The starting design is a 113-residue nanobody modelled against a DUF4258 domain-containing protein from Methanobrevibacter. All structures and binding outcomes here come from computation, and none has been measured.

Target sequence: MTIRLDENNIIDFLHGCNKNQLRQTKHSNKRRKFRQILFDDICRLIIEESPINIEQEGSKKFDLTYDYNEEYNIYIVLAIKDKFINIVTQYIINK

Starting nanobody sequence: DVQLQASGGGSVQAGGSLRLSCVASQNPSDLLQVGWYRQVPGSQRERVALIFFGATFYAGSVEGRFTISRDNAKNSIYLQMNNLKPEDSAVYYCRAVANGAYWGQGTQVTVSS

A model of the two together, with the target as the first chain:
């Protein structure tokens, strides 16, 4: 039986990936819920940092919360499809 | 746990070729991710090539020159390195992801001009 992505292995999986596997879906202008976060910062968090919280929403869909700085966490929803890691949404969250 | 054993390193003149091999303790098709990394002393490990859901990805510096492949019947992952350059000199490591990350021991590649 093939090992599946889960909360125990998703971080090790992401840390092995290249930046060119990450795709950000276009998002309409986000009013008060979003702040513009540079794509490079999101990629660095996913590939190089460890989240402070992981929630699995499906076999290949994960909600990750990262400690970003003294004021903010960043919440990222990932969906892994075929060879790509899609950043479905991201939010800045006040601590 | 996944055991990985890398081999095939050595010394070669610029323009030459080497083939690295990594034998896994299980069929590579059952692993979530397999790949090759390299490290020059004093630097962080660099992602070189990986296989992920049947697709391959390469660092820009090696694309067109290196090829990652696997032979599932032999539990093996390969890195064919062609047209080698002095800047390819490094210790090369294979890595697999299953229920965690597992590393092979390094194999030294030295390319002289």
């Amino acid at each position: 039986m093939t090992i599946r992505l889960d909360e125990n292995n998703i971080i090790d999986f992401l840390h092995g990936c290249n930046k060119n596997q990450l795709r950000q879906t276009k998002h309409s202008n986000k009013r008060r819920k979003f702040r513009q976060i540079l794509f490079d910062d999101i990629c660095r968090l996913i590939i190089e940092e460890s989240p402070i919280n992981i929630e699995q929403e499906g076999s290949k869909k994960f909600d990750l919360t990262y400690d970003y700085n003294e004021e903010y966490n960043i919440y990222i929803v990932l969906a892994i499809k075929d060879k790509f890691i899609n950043i479905v949404t991201q939010y800045i969250i006040n601590k | 746990d996944v055991q990985l054993q890398a081999s095939g390193g050595g010394s070669v003149q610029a323009g030459g070729s080497l083939r690295l091999s990594c034998v896994a303790s299980q069929n590579p098709s059952d692993l979530l991710q397999v790949g090759w990394y390299r490290q020059v002393p004093g630097s962080q490990r660099e992602r070189v090539a990986l296989i992920f859901f049947g697709a391959t990805f390469y660092a820009g510096s090696v694309e067109g020159r290196f090829t990652i492949s696997r032979d599932n019947a032999k539990n093996s992952i390969y890195l064919q390195m062609n047209n080698l350059k002095p800047e390819d000199s490094a210790v090369y490591y294979c890595r697999a992801v299953a229920n965690g990350a597992y590393w092979g021991q390094g194999t030294q590649v030295t390319v002289s001009s």

Residues are numbered sequentially along each chain, not by an antibody scheme. The nanobody sits over a helical stretch of the target that includes D12, F13, H15 and G16, and reaches into the loops around it. In CDR1, L32 lies against target I3, R4 and L5, while Q33 hydrogen-bonds to the backbone of target F13. Framework residues Y37 and R47 bond to the target backbone from H15 to C17.

In CDR2, L50 meets target C17, and F52, F53 and F57 spread across target F13, Q21, K60, D82 and K83. In CDR3, V97 rests against target D12 and F13, R95 and A101 hydrogen-bond to target D12, and the A98 backbone bonds to target N9.

## Mutant 1: D30T, F52Y, A55T

With D30T, F52Y and A55T together, predicted binding is improved. Y52 keeps its ring against target F13 and Q21 and adds a hydrogen bond to Q21, though it leaves target K83. T55 trades alanine's contact with K83 for a hydrogen bond to the backbone of target D82. Position 30 only grazes target I3, before and after. The new hydroxyl groups plausibly help, but no single change can be credited. All three carry forward into the current lead.

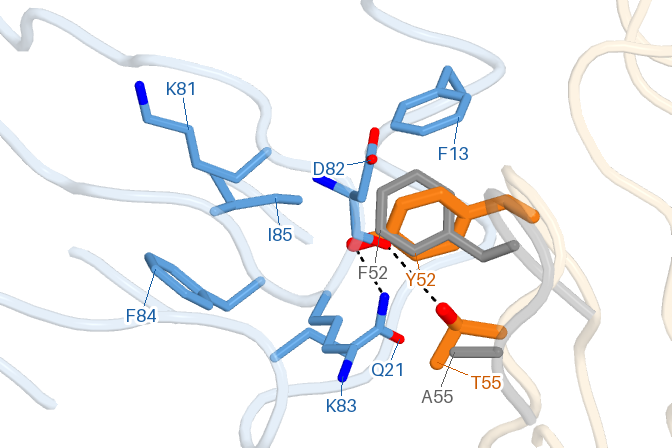
F52Y and A55T near target F13, Q21, D82 and K83, with old side chains in gray, new ones in orange and target residues in blue. In every panel, a dashed line is a polar contact in that particular model; some don't hold up in repeat predictions, and the text doesn't count them.

## Mutant 2: Y52E, F53E, R95M

Combining Y52E, F53E and R95M sharply reduces predicted binding, and no reliable binding mode emerges. In the current lead, Y52 and F53 both touch target F13, and F53 also reaches target L5, K60 and D82. Glutamates would bring negative charge to this partly nonpolar patch, while methionine cannot make R95's hydrogen bond to the target D12 backbone. Any of these could be responsible.

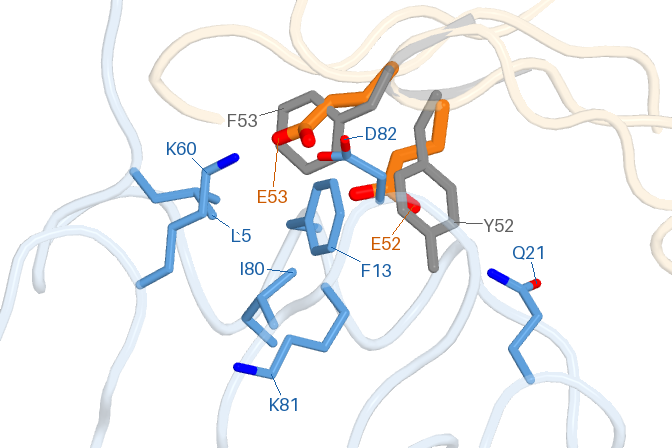
Y52E and F53E laid onto the lead's pose, near target F13, Q21, K60 and D82.

## Mutant 3: L32N

L32N alone is computed to be strongly unfavorable, leaving the nanobody's placement uncertain. L32 lies against target I3, R4 and L5. Asparagine is similar in size but polar, so the likely cost is the loss of a hydrophobic fit along this loop.

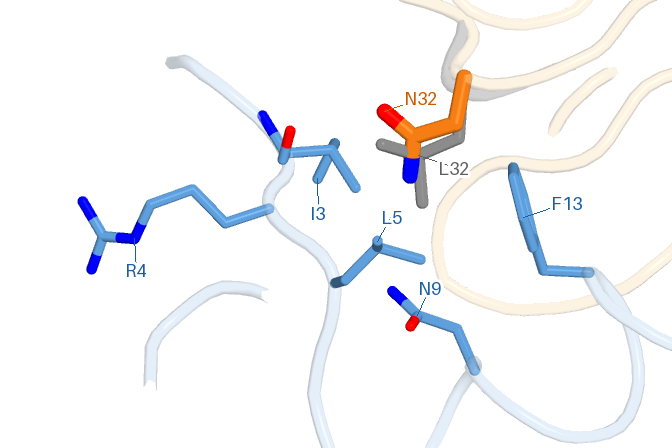
L32N laid onto the lead's pose, near target I3, R4 and L5.

## Mutant 4: V97Y

For V97Y, predicted binding is greatly reduced, and the complex cannot be modelled with confidence. V97 fits against target D12 and F13 on the face of the helix. Tyrosine is much longer than valine and probably finds too little room there.

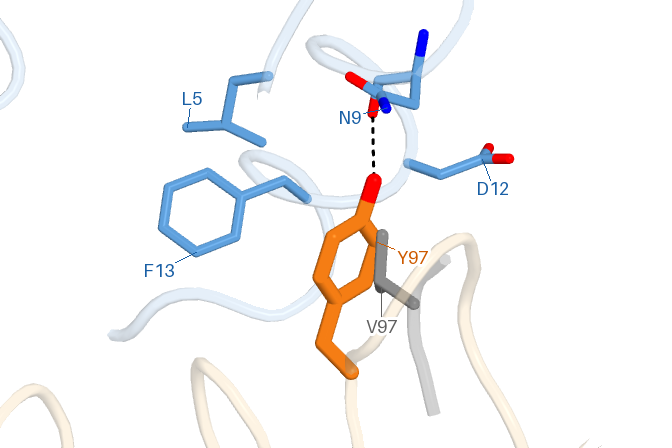
V97Y beside target N9, D12 and F13.

## Mutant 5: Y52R

Y52R is computed to be highly unfavorable, with no dependable pose. Y52 covers target F13 and bonds to target Q21. Arginine can donate hydrogen bonds too, but it would put a positive charge beside the F13 ring and near target K83. This suggests that the position prefers an uncharged side chain.

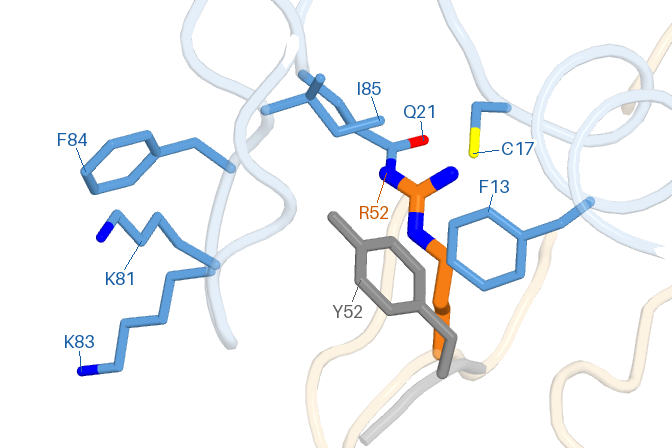
Y52R laid onto the lead's pose, near target F13, Q21 and K83.

## Mutant 6: Q33N, Y52F, N99D

Under Q33N, Y52F and N99D, predicted binding is much reduced and the docking becomes uncertain. Q33 touches target F13 and G16 and bonds to the F13 backbone, which the shorter asparagine may not reach. F52 lacks the hydroxyl for bonding to target Q21, and D99 adds charge where N99 only skims target I3, N8 and N9. The starting design docks with F52, so that change alone is an unlikely explanation.

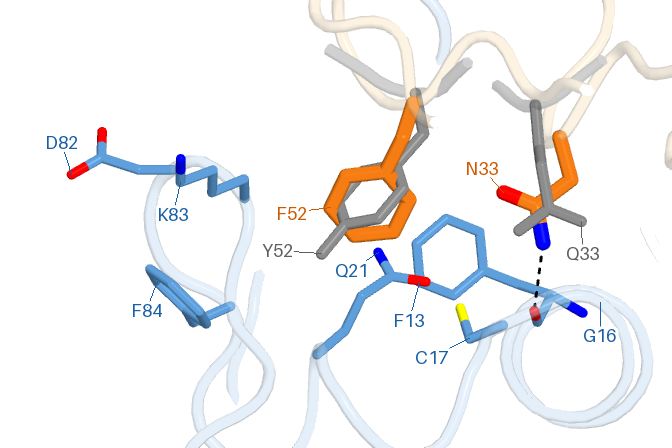
Y52F and Q33N near target F13, G16, C17 and Q21.

## Mutant 7: L32F, G100D

The pair L32F and G100D is computed to be very unfavorable and yields no trustworthy complex. Phenylalanine keeps position 32 hydrophobic, but may be too bulky for leucine's place against target I3, R4 and L5. G100 lies just within reach of target N9 and D12, so an aspartate there could repel D12 or restrict the loop.

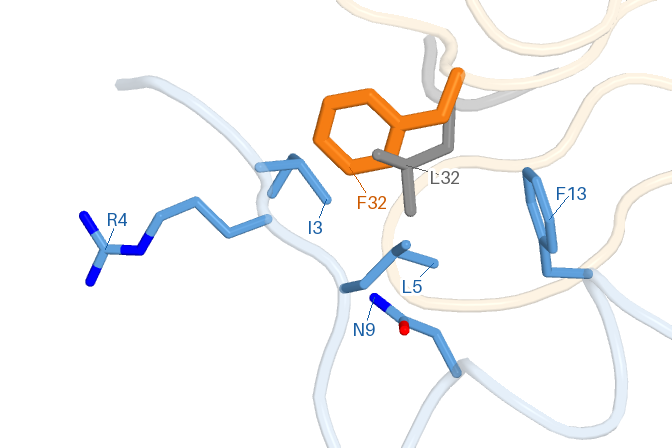
L32F laid onto the lead's pose, near target I3, L5 and F13.

## Mutant 8: V34I, Y52F, T55S

Predicted binding is reduced by V34I, Y52F and T55S. Position 34 makes no lasting target contact in either form. F52 stays against target F13 but exchanges Q21 for K83, and S55 touches target K83 instead of bonding to the D82 backbone. Elsewhere, L50 loses target G16 and C17, R47 swaps a backbone bond from target I47 to G16, and F53 gains target I80. The lost CDR2 hydrogen bonds may contribute, although the changes cannot be separated.

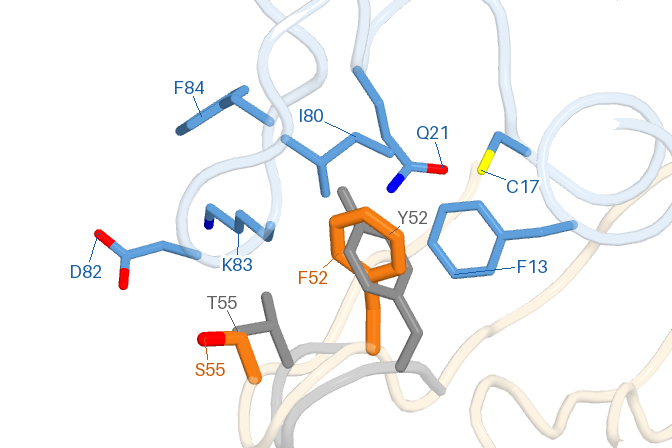
Y52F and T55S near target F13, Q21, D82 and K83.

## Mutant 9: F53N

F53N leaves predicted binding essentially unchanged. The ring's contacts with target L5, F13, K60 and D82 give way to a hydrogen bond from N53 to D82. Y52 also gains target I80, while L50 loses target G16. The polar contact and these adjustments seem to offset the lost packing, so an aromatic ring appears optional here. The current lead keeps F53.

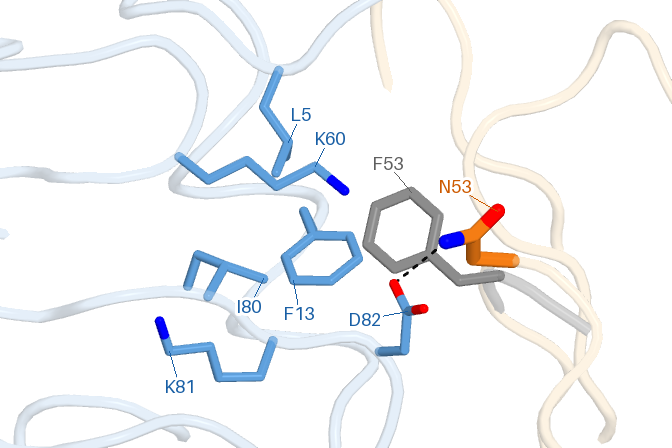
F53N near target L5, F13, K60 and D82.

## Mutant 10: T30N, Y52H, A101F

T30N, Y52H and A101F bring a large reduction in predicted binding, and the pose is unresolved. T30 has only a glancing contact with target I3. Histidine offers target F13 a smaller, more polar ring than Y52 does. A101 sits close enough to target D12 to bond through its own backbone, an approach that a phenylalanine could obstruct.

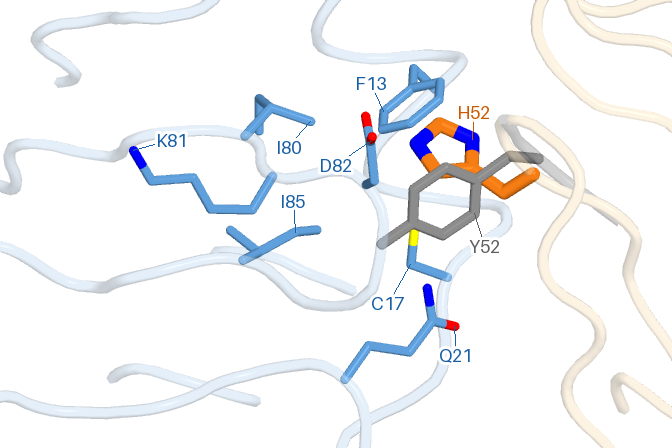
Y52H laid onto the lead's pose, near target F13, C17 and Q21.

## Mutant 11: F57Y, R95L

Together, F57Y and R95L are computed to be strongly unfavorable, without a credible docked arrangement. F57 lies against target Q21 and K83, where tyrosine would have to accommodate an extra hydroxyl. Leucine removes R95's means of bonding to the target D12 backbone. That is the more drastic chemical change, but its effect is not isolated.

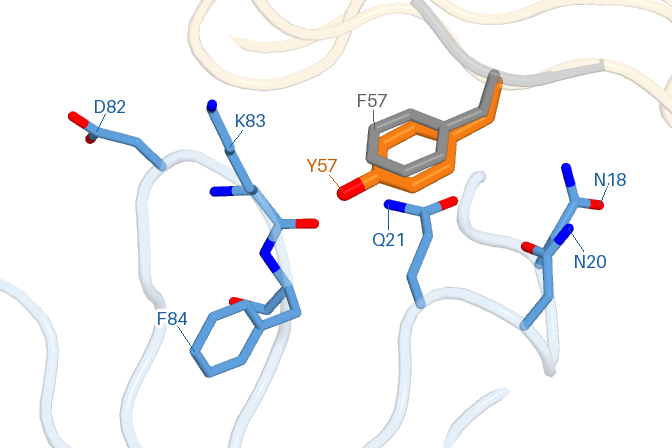
F57Y laid onto the lead's pose, near target N20, Q21 and K83.

## Mutant 12: F53L, A101P

With F53L and A101P, predicted binding is severely reduced and the model settles on no clear placement. Proline lacks a backbone NH and constrains the loop, so it could disrupt A101's backbone bond to target D12. Mutant 9 shows that the ring at 53 can be replaced, although leucine cannot supply asparagine's bond to target D82.

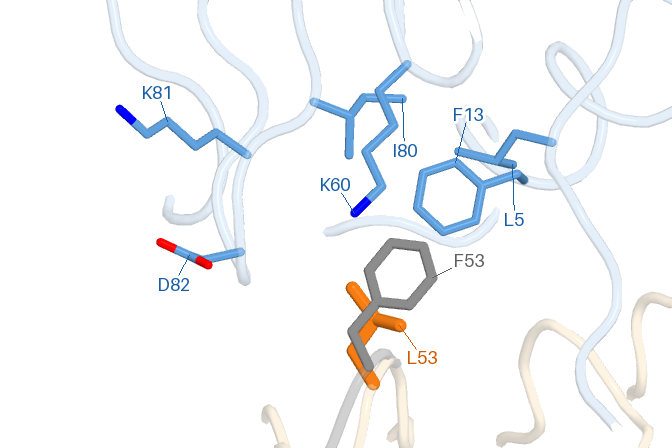
F53L near target L5, F13, K60 and D82.

## Mutant 13: T55D, G100M

T55D with G100M is computed to be unfavorable. D55 forms a salt bridge with target K83 but gives up T55's bond to the target D82 backbone. M100, like glycine, only brushes target N9 and D12. Y52 gains target K83, and L50 loses target G16. A new salt bridge does not guarantee a gain: it may repay too little of the cost of shielding charges from water, or the loop may miss glycine's flexibility.

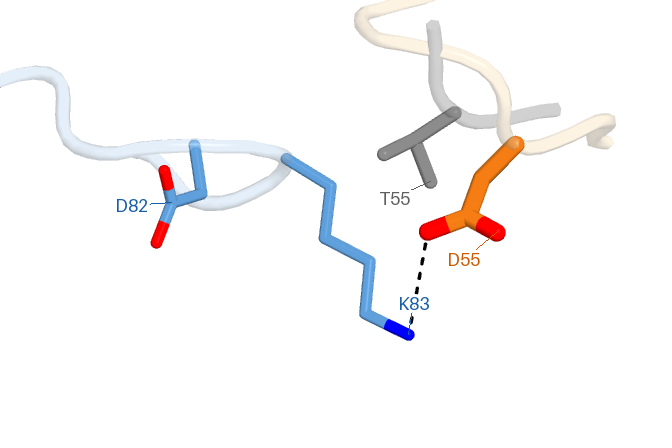
T55D beside target D82 and K83.

## Mutant 14: Y52M

Y52M improves predicted binding. Methionine gives up the hydrogen bond to target Q21 and lies against target F13 and K83. Around it, F57 gains target N18 and N20 and Y37 settles against target G16, though L50 loses target C17. A flexible, nonpolar chain may cover F13 while letting its neighbors fit more closely than a rigid ring allows. The Q21 bond is evidently dispensable, and M52 joins the current lead.

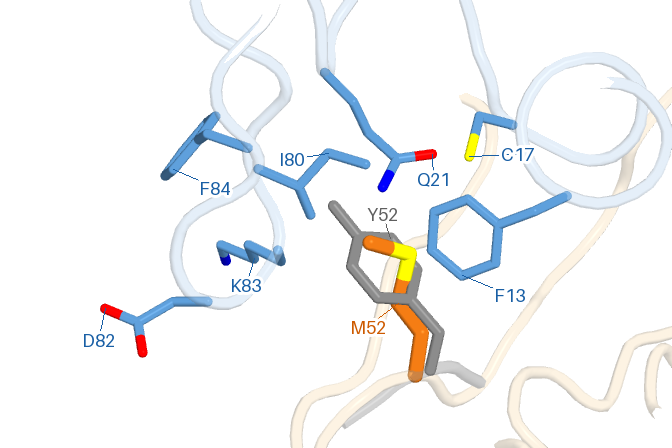
Y52M near target F13, C17, Q21 and K83.

## Mutant 15: Q33N, F53L

Predicted binding is heavily reduced for Q33N plus F53L, and the binding mode is left in doubt. Shortening Q33 again puts its bond to the target F13 backbone at risk. Leucine also offers less surface than F53, which now touches target L5, F13, K60 and I80. Both changes have appeared in other unfavorable combinations, but neither has been tested alone.

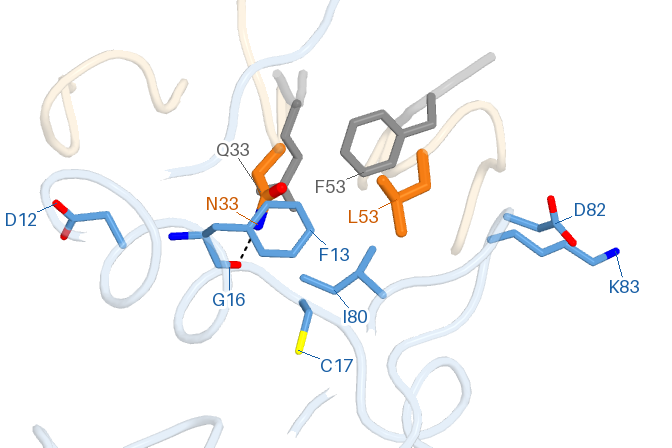
F53L and Q33N near target F13, G16, I80 and D82.

## Mutant 16: T55S, A98S

The combination of T55S and A98S is computed to be favorable. In the current lead, T55 has only faint contact with target D82 and K83, whereas S55 rests against K83. S98 preserves the backbone bond to target N9, and L32 gains target F13. These small shifts do not clearly explain the gain. T55S was also part of unfavorable mutant 8, so its value may depend on its neighbors. Both serines are carried forward.

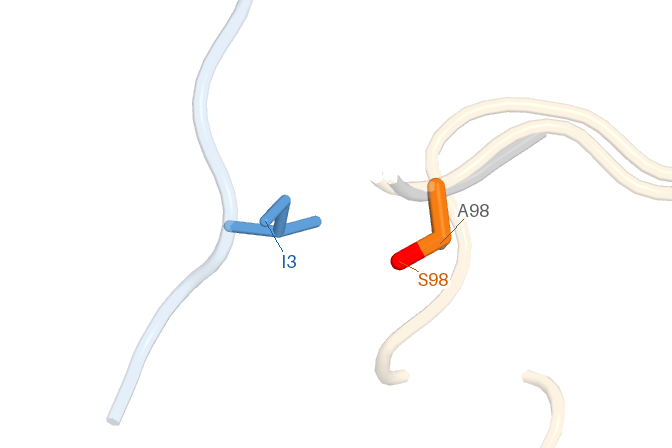
A98S near target I3.

## Mutant 17: R95K, S98P, A101E

R95K, S98P and A101E are computed to be very unfavorable, and no convincing pose results. Lysine retains R95's charge but not its reach or geometry toward the target D12 backbone. Proline could disturb S98's backbone bond to target N9, and E101 would set a negative charge beside target D12. Each change threatens one of CDR3's attachments.

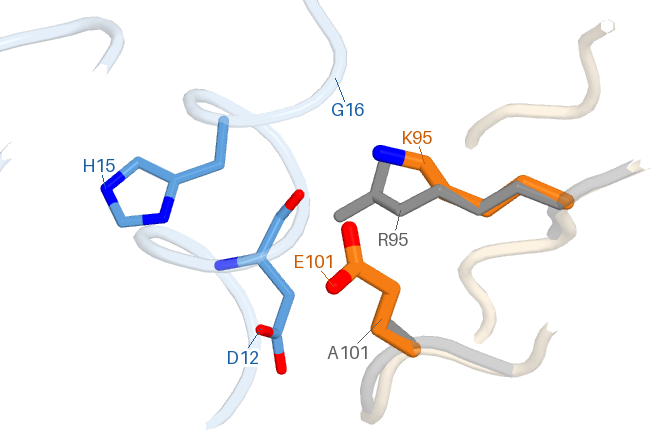
A101E and R95K laid onto the lead's pose, near target D12, H15 and G16.

## Mutant 18: F57W, V97L, S98P

For F57W, V97L and S98P, predicted binding is far lower, with the nanobody's position unsettled. Tryptophan enlarges the ring that meets target N20, Q21 and K83. Leucine lengthens the side chain against target D12 and F13, where tyrosine also fared badly, and proline again endangers the bond to target N9. Crowding and backbone strain are both plausible.

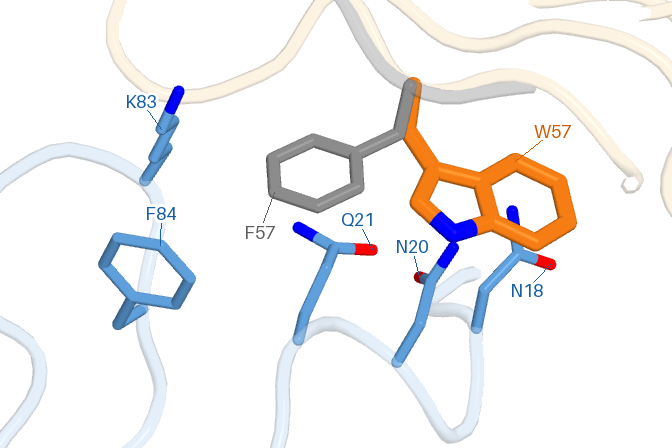
F57W laid onto the lead's pose, near target N20, Q21 and K83.

## Mutant 19: L50A, F57A, R95Y

L50A, F57A and R95Y greatly reduce predicted binding, and the modelled complex is unreliable. The alanines strip away the side chains that meet target G16 (L50) and target N20, Q21 and K83 (F57). Tyrosine is unlikely to reproduce R95's bond to the target D12 backbone. The result may reflect lost packing, the lost bond or both.

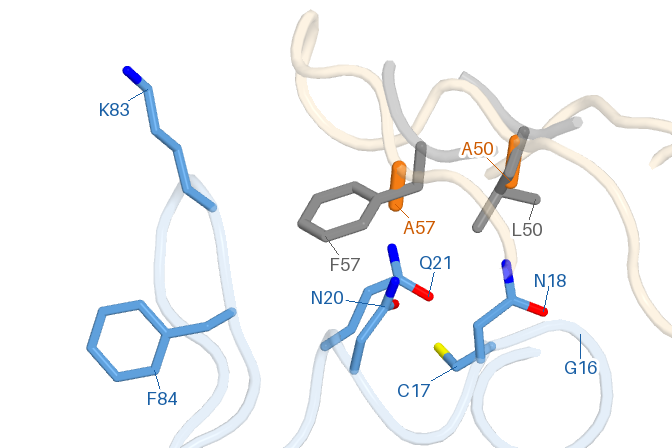
F57A and L50A near target G16, N20, Q21 and K83.

## What the predictions favor

The best design overall is mutant 16, which differs from the start by D30T, F52M, A55S and A98S. Its predicted binding is greatly improved over the starting design, and the modelled interface is moderately confident.

Final nanobody sequence: DVQLQASGGGSVQAGGSLRLSCVASQNPSTLLQVGWYRQVPGSQRERVALIMFGSTFYAGSVEGRFTISRDNAKNSIYLQMNNLKPEDSAVYYCRAVSNGAYWGQGTQVTVSS

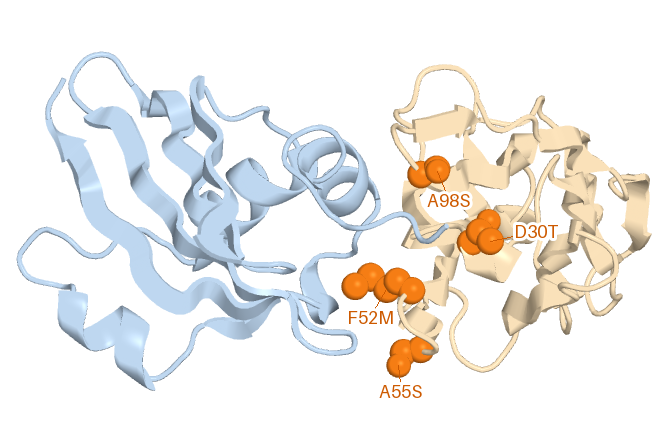
The final complex, with the target in pale blue, the nanobody in pale orange and the side chains that differ from the start as orange spheres.

The predictions favor a close, largely nonpolar fit around target F13, which binder positions 32, 33, 52, 53 and 97 all touch. Single changes support leucine at 32, compact valine at 97 and flexible methionine at 52. Position 53 accepts either phenylalanine or an asparagine that bonds to target D82. Toward target K83, the best model uses a small, neutral serine at 55 and phenylalanine at 57.

Hydrogen bonds appear to hold this fit in place. Q33, Y37, R47 and R95 bond to the target backbone, while the binder's own backbone at 98 and 101 bonds to target N9 and D12. The predictions favor keeping Q33, R95 and small residues at 98 and 101, although that evidence comes from combined changes, and Y37 and R47 are never varied.

The clearest things to avoid are polar asparagine at 32, charged arginine at 52 and bulky tyrosine at 97. More tentatively, the predictions disfavor proline at 98 or 101 and added negative charge beside target D12.